Interviewer: The target is a DUF3253 domain-containing protein: MSQESEGHAPETIEQAILDLLTRREPGRTVSPMDVARALGSDHPDDWGPLMQPVRRAAVKLMKEGRLVITRKGRPVDPDDFRGVYRLSLPSDASPDDQGAGNSASV

The starting nanobody, numbered sequentially, is: EVKLVESGGGLVQPGGSLRLSCAASGFTFSDAAFGWYRQTPGKQRDLVADIEVDGDTYYGDSVKGRFTISRDNTKNTVYLQMNSLKPEDTAVYYCAAFELDPDAITYWGQGTQVTVSS

Computed backbone of the complex, before any changes:
């Protein structure tokens, strides 16, 4: 089997997701359309068919603890979610890093 | 039946502005992503801008900073504000709707001509 027979192996898609997440400024999210465009092109005939493979790769990576899928800023159940979602690194999923420790003192 | 109807095209001088509208019907507008694409004869449709369900936007490099995509869910309409127009912006502009669940399906409008006179 030639190495050109699979243009978007699952490992290739996973790498594209992780590369985009790594290149983002800390705390920024990546949309699955951004990943699909990077793998294909800006044309929807190219990126559109990649949306489901990207979703599968994102679900696998979340289950491995390597990213978080969010909807409306909240982590999803990776086995049961629908609609628009975003991708972030686990360390970037915190909604607040102001860090004002509020320990009750005596 | 899905319908996308573009309007607002026309002839404009370089440096001018136009606002394109895309009236959408036949699907739940607030659940769709939208885009504007443009085409010159003999070429593939090029991305101008798209806007996701949550309002996040993405622009082609050649229009970034000059064009603004927006959506109004109460009017089922997508807009493209085009400022600082150049002769190279001359094209047929197409509205696209993206149905992304379960599979990506793209619907296209009929297009509206934009001509920037040199």
């Amino acid at each position: 089997m030639s190495q050109e027979s699979e243009g978007h192996a699952p490992e290739t898609i996973e790498q594209a997701i992780l590369d985009l997440l790594t290149r983002r400024e800390p705390g920024r999210t990546v949309s699955p359309m951004d990943v699909a465009r990077a793998l294909g092109s800006d044309h929807p005939d190219d990126w559109g068919p990649l949306m489901q493979p990207v979703r599968r790769a994102a679900v696998k990576l979340m289950k491995e603890g390597r990213l978080v899928i969010t909807r409306k800023g909240r982590p999803v159940d990776p086995d049961d979610f629908r609609g628009v979602y975003r991708l972030s690194l686990p360390s970037d999923a915190s909604p607040d890093d102001q860090g004002a420790g509020n320990s009750a003192s005596v | 039946e899905v319908k996308l109807v573009e309007s607002g095209g026309g002839l404009v001088q370089p440096g001018g502005s136009l606002r394109l509208s895309c009236a959408a019907s036949g699907f739940t507008f607030s659940d769709a992503a939208f885009g504007w694409y443009r085409q010159t004869p003999g070429k593939q449709r090029d991305l101008v801008a798209d806007i996701e369900v949550d309002g996040d936007t993405y622009y082609g490099d050649s229009v970034k900073g000059r064009f603004t995509i927006s959506r109004d869910n109460t009017k089922n309409t997508v807009y493209l504000q085009m400022n600082s127009l150049k002769p190279e912006d001359t094209a047929v502009y197409y509205c696209a709707a993206f149905e992304l669940d379960p599979d990506a399906i793209t619907y296209w409008g009929q297009g509206t001509q934009v001509t920037v006179s040199s």

Designer: All structures and binding effects here are model predictions, and experiments might disagree.

Interviewer: The first candidate makes Glu52Val and Pro102Glu in the binder. Glu52 hydrogen-bonds to target Ser31 and touches Met33, while Pro102's backbone bonds to target Gln52. Should I worry about binding?

Designer: Yes, it's predicted to worsen sharply. No reliable bound structure emerges, so neither substitution can be singled out.

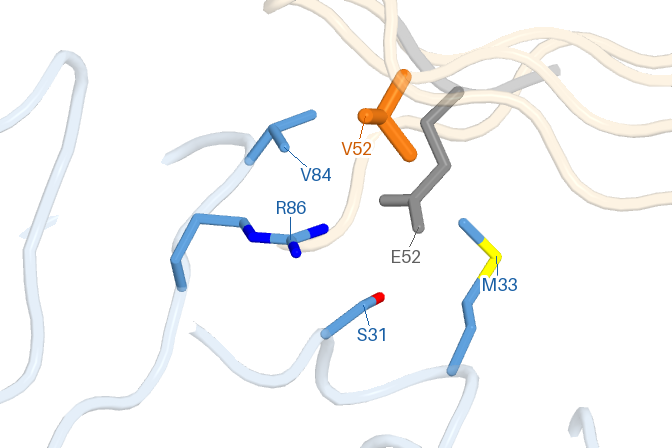
Glu52Val is shown by target Ser31 and Met33, with the old side chain gray, the new orange and target residues blue. Throughout, dashed lines are the polar contacts of just the one model drawn; only those that persist from model to model count as bonds in the text.

Interviewer: Back on the starting design, Asp50 salt-bridges target Arg37, Tyr58 rests against it, and Phe98 contacts target Pro44 and Trp47. What do Asp50Phe, Tyr58Phe and Phe98Leu do?

Designer: They severely erode predicted binding. The binder's placement becomes uncertain, so there are no contacts to explain why.

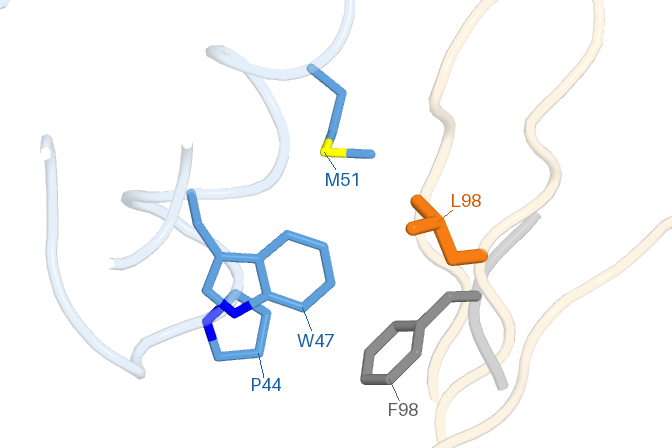
Phe98Leu is shown by target Pro44, Trp47 and Met51.

Interviewer: Do Asp56Gly and Phe98Ile reduce binding? They replace that same ring and a salt bridge to target Arg86.

Designer: Yes, greatly, in the prediction. Again, no dependable complex is available to interpret.

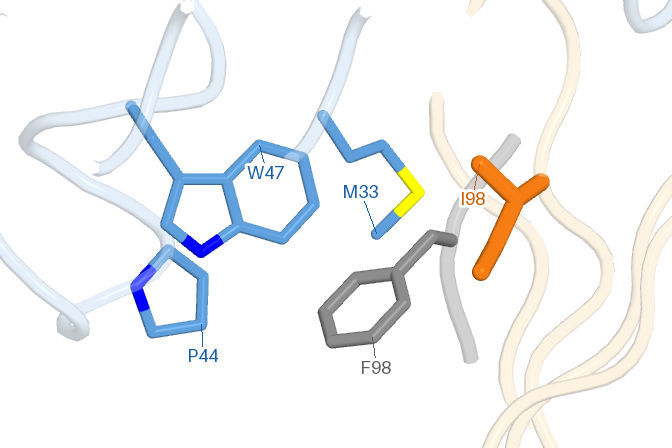
Phe98Ile is shown by target Met33, Pro44 and Trp47.

Interviewer: Asp56Ser and Pro102Leu change the partners of target Arg86 and Gln52. Should I be concerned?

Designer: Yes, binding is predicted to weaken. Ser56 has no stable contact, Leu102 only grazes target Gln52, and binder Tyr37 loses its hydrogen bond to target Asp42's backbone. Those lost polar interactions may contribute.

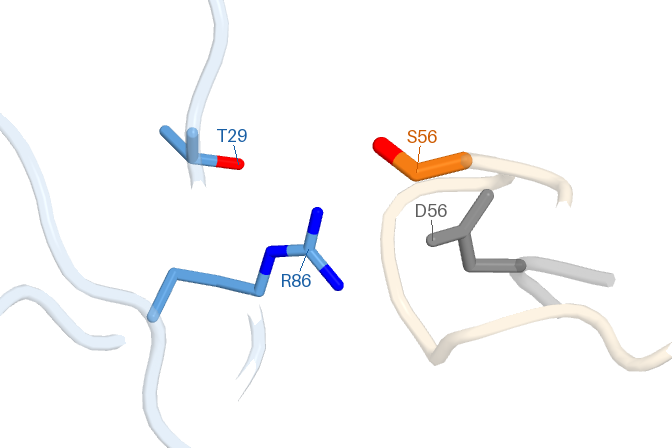
Asp56Ser is shown by target Thr29 and Arg86.

Interviewer: How do Glu52Gln, Pro102Ile and Ala104Val change binding? Glu52 meets target Ser31 and Met33, Pro102 meets target Gln52, and Ala104 lies against target Gly48 and Met51.

Designer: They boost predicted binding, making this the current lead. Binder Gln52 keeps those contacts and adds a hydrogen bond to target Arg86, while Val104, in CDR3, also reaches target Trp47. These gains may outweigh the hydrogen bonds lost at binder positions 37 and 102.

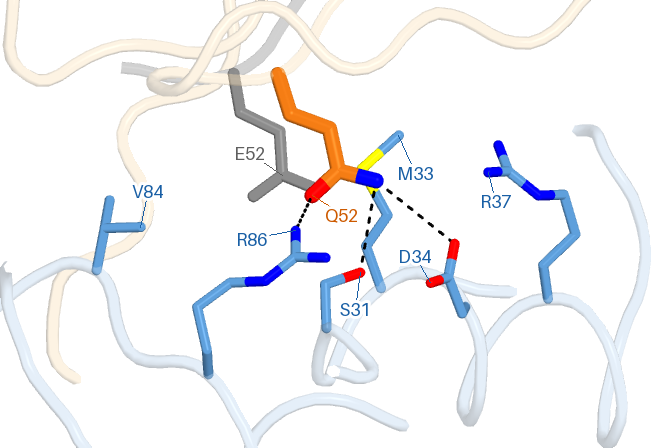
Glu52Gln is shown by target Ser31, Met33 and Arg86.

Interviewer: In this lead, Ile102 brushes target Gln52, and Val104 contacts target Trp47, Gly48 and Met51. Do Ile102Asp and Val104Leu reduce binding?

Designer: Yes, modelled binding falls. Asp102 makes only glancing contacts, Leu104 retains just Trp47, and binder Trp108 leaves target Pro44. Leucine may fit this patch less snugly.

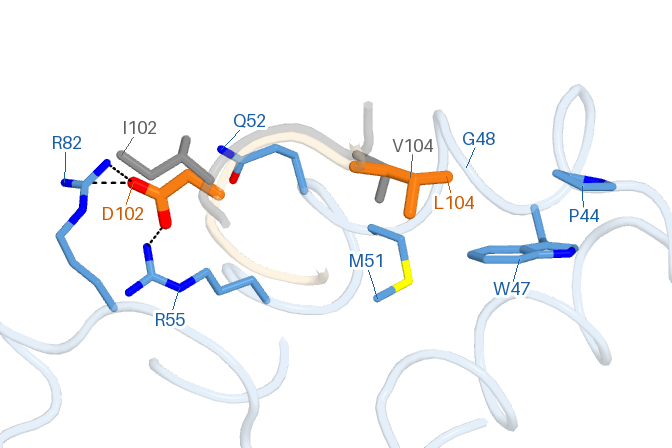
Val104Leu and Ile102Asp are shown by target Trp47, Gly48, Met51 and Gln52.

Interviewer: In CDR2, Asp54 salt-bridges target Arg86 and Tyr58 leans on target Arg37. Should Asp54Leu with Tyr58Lys worry me?

Designer: No, binding is expected to improve, and this becomes the current lead. Leu54 nestles against target Val84 and Arg86. Lys58 salt-bridges target Asp42, and binder Tyr37 regains its hydrogen bond. These may offset the like charges that Lys58 faces at target Arg37 and binder Asp56 at target Asp34.

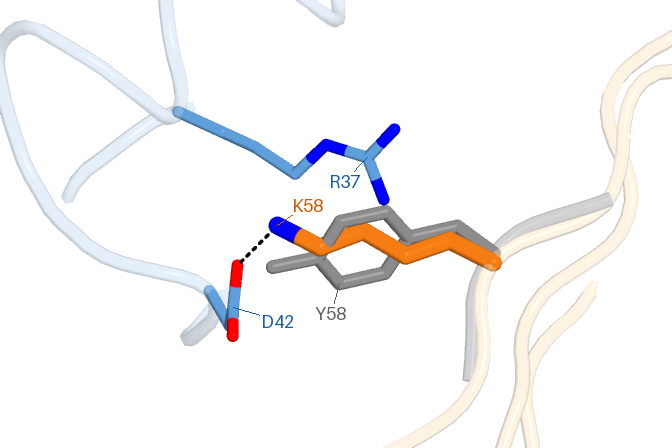
Tyr58Lys is shown by target Arg37 and Asp42.

Interviewer: Binder Gln52 now hydrogen-bonds to target Ser31 and Asp34, and Thr106 touches target Pro44. What do Gln52Arg and Thr106Ser do?

Designer: They cut predicted binding drastically. Arginine might crowd the site, but without a trustworthy structure that's a guess.

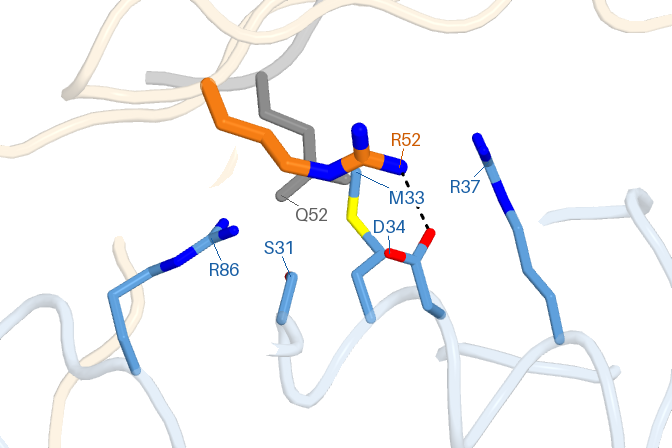
Gln52Arg is shown by target Ser31, Asp34 and Arg37.

Interviewer: Val53 touches target Val84, Asp56 pairs with target Arg86, and Glu99 has no consistent partner. Do Val53Pro, Asp56Glu and Glu99Arg reduce binding?

Designer: Yes, computed binding declines. Pro53 keeps its contact, Arg99 finds none, and Glu56 bridges target Arg24 and Arg86. However, binder Tyr37's hydrogen bond and Thr106's packing disappear, perhaps outweighing the extra bridge.

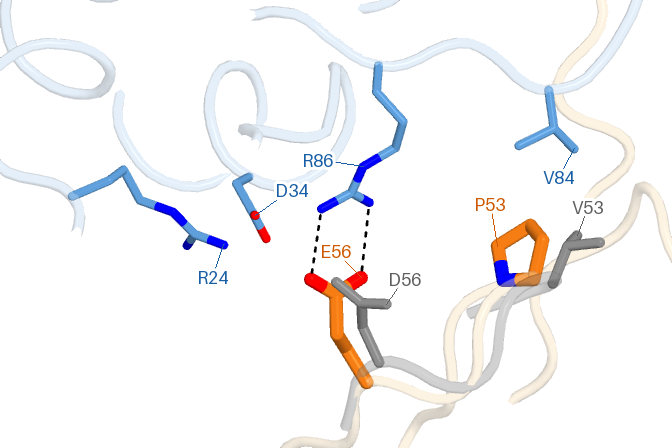
Asp56Glu and Val53Pro are shown by target Arg24, Val84 and Arg86.

Interviewer: Leu54Thr and Asp56Gln replace the leucine against target Val84 and Arg86, and the charge paired with Arg86. Is that cause for concern?

Designer: Yes, binding is predicted to worsen. Thr54 only skims Arg86, while Gln56 hydrogen-bonds to target Asp34 and Arg86. Those bonds may not repay the lost packing and salt bridge.

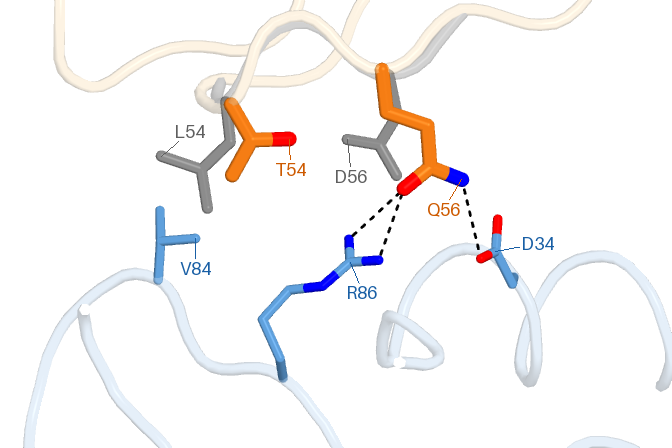
Asp56Gln and Leu54Thr are shown by target Asp34, Val84 and Arg86.

Interviewer: Asp50 pairs with target Arg37, and Lys58 with target Asp42. How do Asp50Glu and Lys58Tyr affect binding?

Designer: They erode it heavily in the model. Glu50 keeps its bridge, but Tyr58 trades the Asp42 bridge for a hydrogen bond to target Asp34. Binder Tyr37, Leu100 and Val104 each lose a contact, suggesting a poorer overall fit.

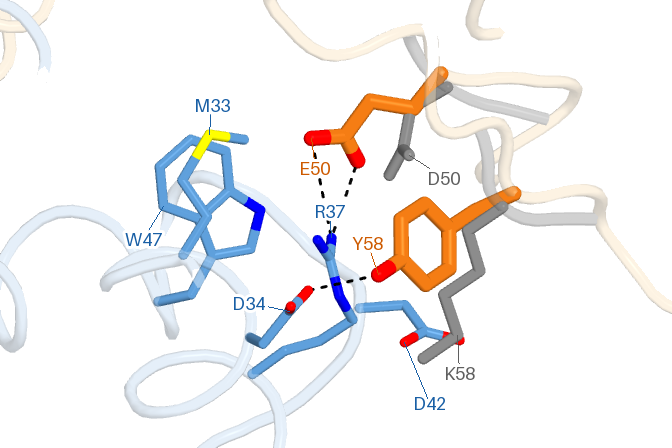
Lys58Tyr and Asp50Glu are shown by target Asp34, Arg37 and Asp42.

Interviewer: Asp56 bridges target Arg86, Phe98 sits on target Pro44 and Trp47, and Asp103 grazes target Gln52. Do Asp56Tyr, Phe98Tyr and Asp103Leu reduce binding?

Designer: Yes, a large drop is predicted. Tyr98 keeps those partners and touches target Met33, and Leu103 stays peripheral. Tyr56 merely rests on Arg86, and binder Lys58 stops packing against target Arg37. The missing salt bridge is one plausible cause.

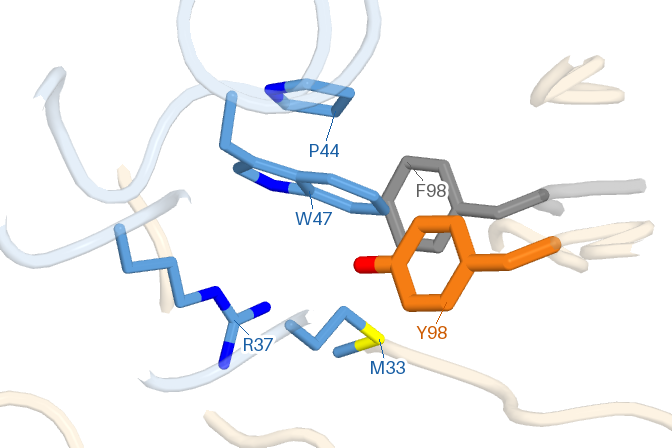
Phe98Tyr is shown by target Met33, Pro44 and Trp47.

Interviewer: Binder Gln52 bonds to target Ser31 and Asp34, and Asp56 to target Arg86. Should I worry about Gln52Glu with Asp56Gly?

Designer: Yes, predicted binding is far weaker. Glu52 gains a bridge to target Arg37 but puts negative charge beside Asp34, and Gly56 loses contact. Repulsion and the lost Arg86 bridge could both matter.

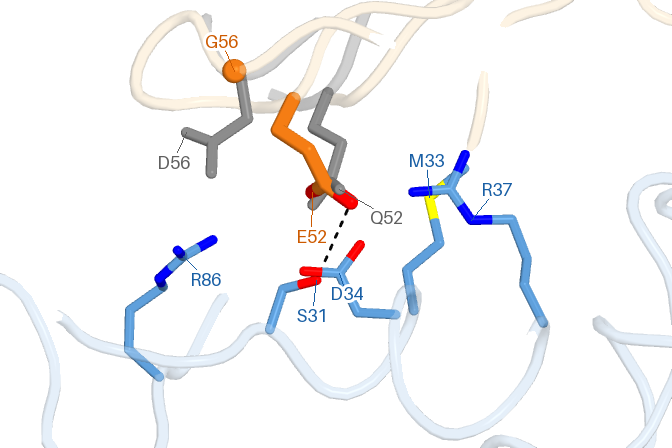
Gln52Glu and Asp56Gly are shown by target Asp34, Arg37 and Arg86.

Interviewer: Val53, Lys58 and Thr106 meet target Val84, Asp42 and Pro44, respectively. What do Val53Tyr, Lys58Asp and Thr106Met do?

Designer: They greatly weaken modelled binding. Tyr53 adds target Arg86, Met106 keeps Pro44, and Asp58 bridges target Arg37 instead of Asp42. Contacts appear elsewhere, but binder Tyr37, Leu100 and Val104 each lose one, possibly reflecting an unfavorable shift.

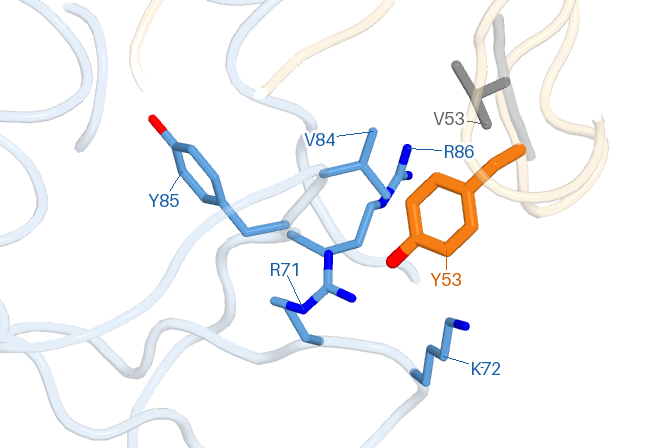
Val53Tyr is shown by target Val84 and Arg86.

Interviewer: Asp56 pairs with target Arg86, and Ile102's backbone bonds to target Gln52 in the current lead. Do Asp56Leu and Ile102Ala reduce binding?

Designer: Yes, predicted binding falls steeply. Ala102 preserves the backbone bond, but Leu56 hardly reaches Arg86. Losing that charge pair probably contributes.

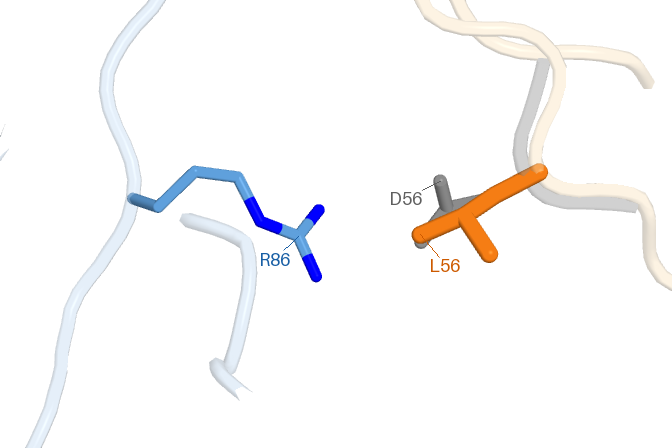
Asp56Leu is shown by target Arg86.

Interviewer: Asp50 salt-bridges target Arg37, and Asp103 brushes target Gln52. Should Asp50Thr and Asp103Pro concern me?

Designer: No, they're predicted to enhance binding, and both are kept. Thr50 hydrogen-bonds to Arg37. Pro103 has no lasting contact, but neighboring Ile102 gains packing against target Gln52. Proline may steady the loop, though either substitution could be responsible.

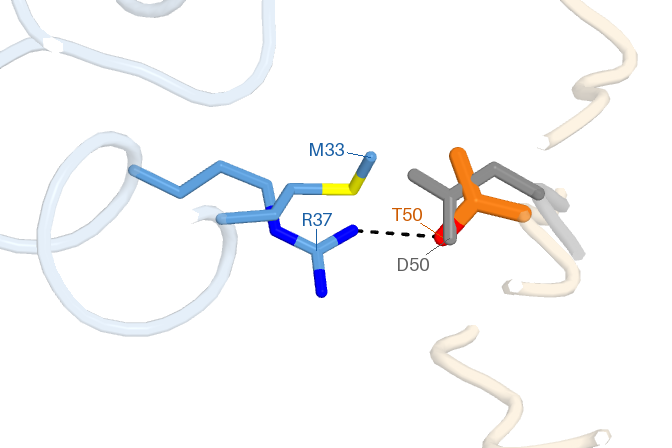
Asp50Thr is shown by target Met33 and Arg37.

Interviewer: Which design is best overall?

Designer: That candidate, predicted to bind far better than the start, with a confidently modelled interface. It carries Asp50Thr, Glu52Gln, Asp54Leu, Tyr58Lys, Pro102Ile, Asp103Pro and Ala104Val: EVKLVESGGGLVQPGGSLRLSCAASGFTFSDAAFGWYRQTPGKQRDLVATIQVLGDTKYGDSVKGRFTISRDNTKNTVYLQMNSLKPEDTAVYYCAAFELDIPVITYWGQGTQVTVSS

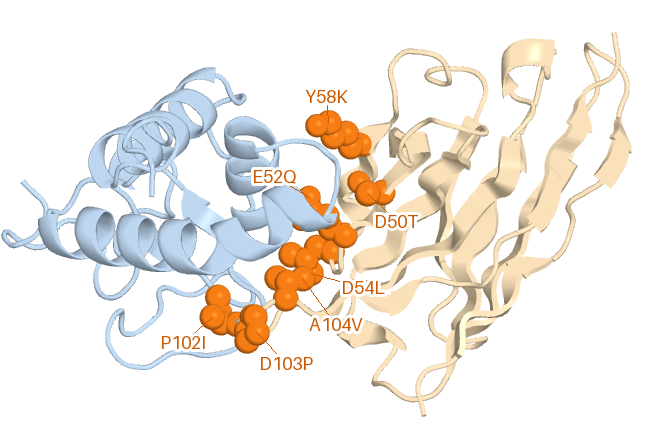
The final complex shows the target in pale blue, the binder in pale orange and the changed side chains as orange spheres.

Interviewer: What does this target want from a binder?

Designer: The predictions favor a largely nonpolar CDR3 on the target's helical surface. Binder Phe98, Leu100 and Val104 surround target Trp47, and Ile102 covers target Met51, Gln52 and Arg55. Binder Thr106 joins framework Tyr37 and Trp108 on target Pro44.

In CDR2, they favor neutral hydrogen-bonding side chains at 50 and 52, where the target mixes charges at Asp34 and Arg37. Nonpolar Val53 and Leu54 lie against target Val84 and Arg86. Two charges complete the site, with binder Asp56 facing target Arg86 and binder Lys58 facing target Asp42.

They argue against replacing binder Asp56, Lys58 or Phe98, putting a charge at 52, or enlarging Val104 to leucine. Every candidate combines substitutions, so these preferences for individual positions remain inferences.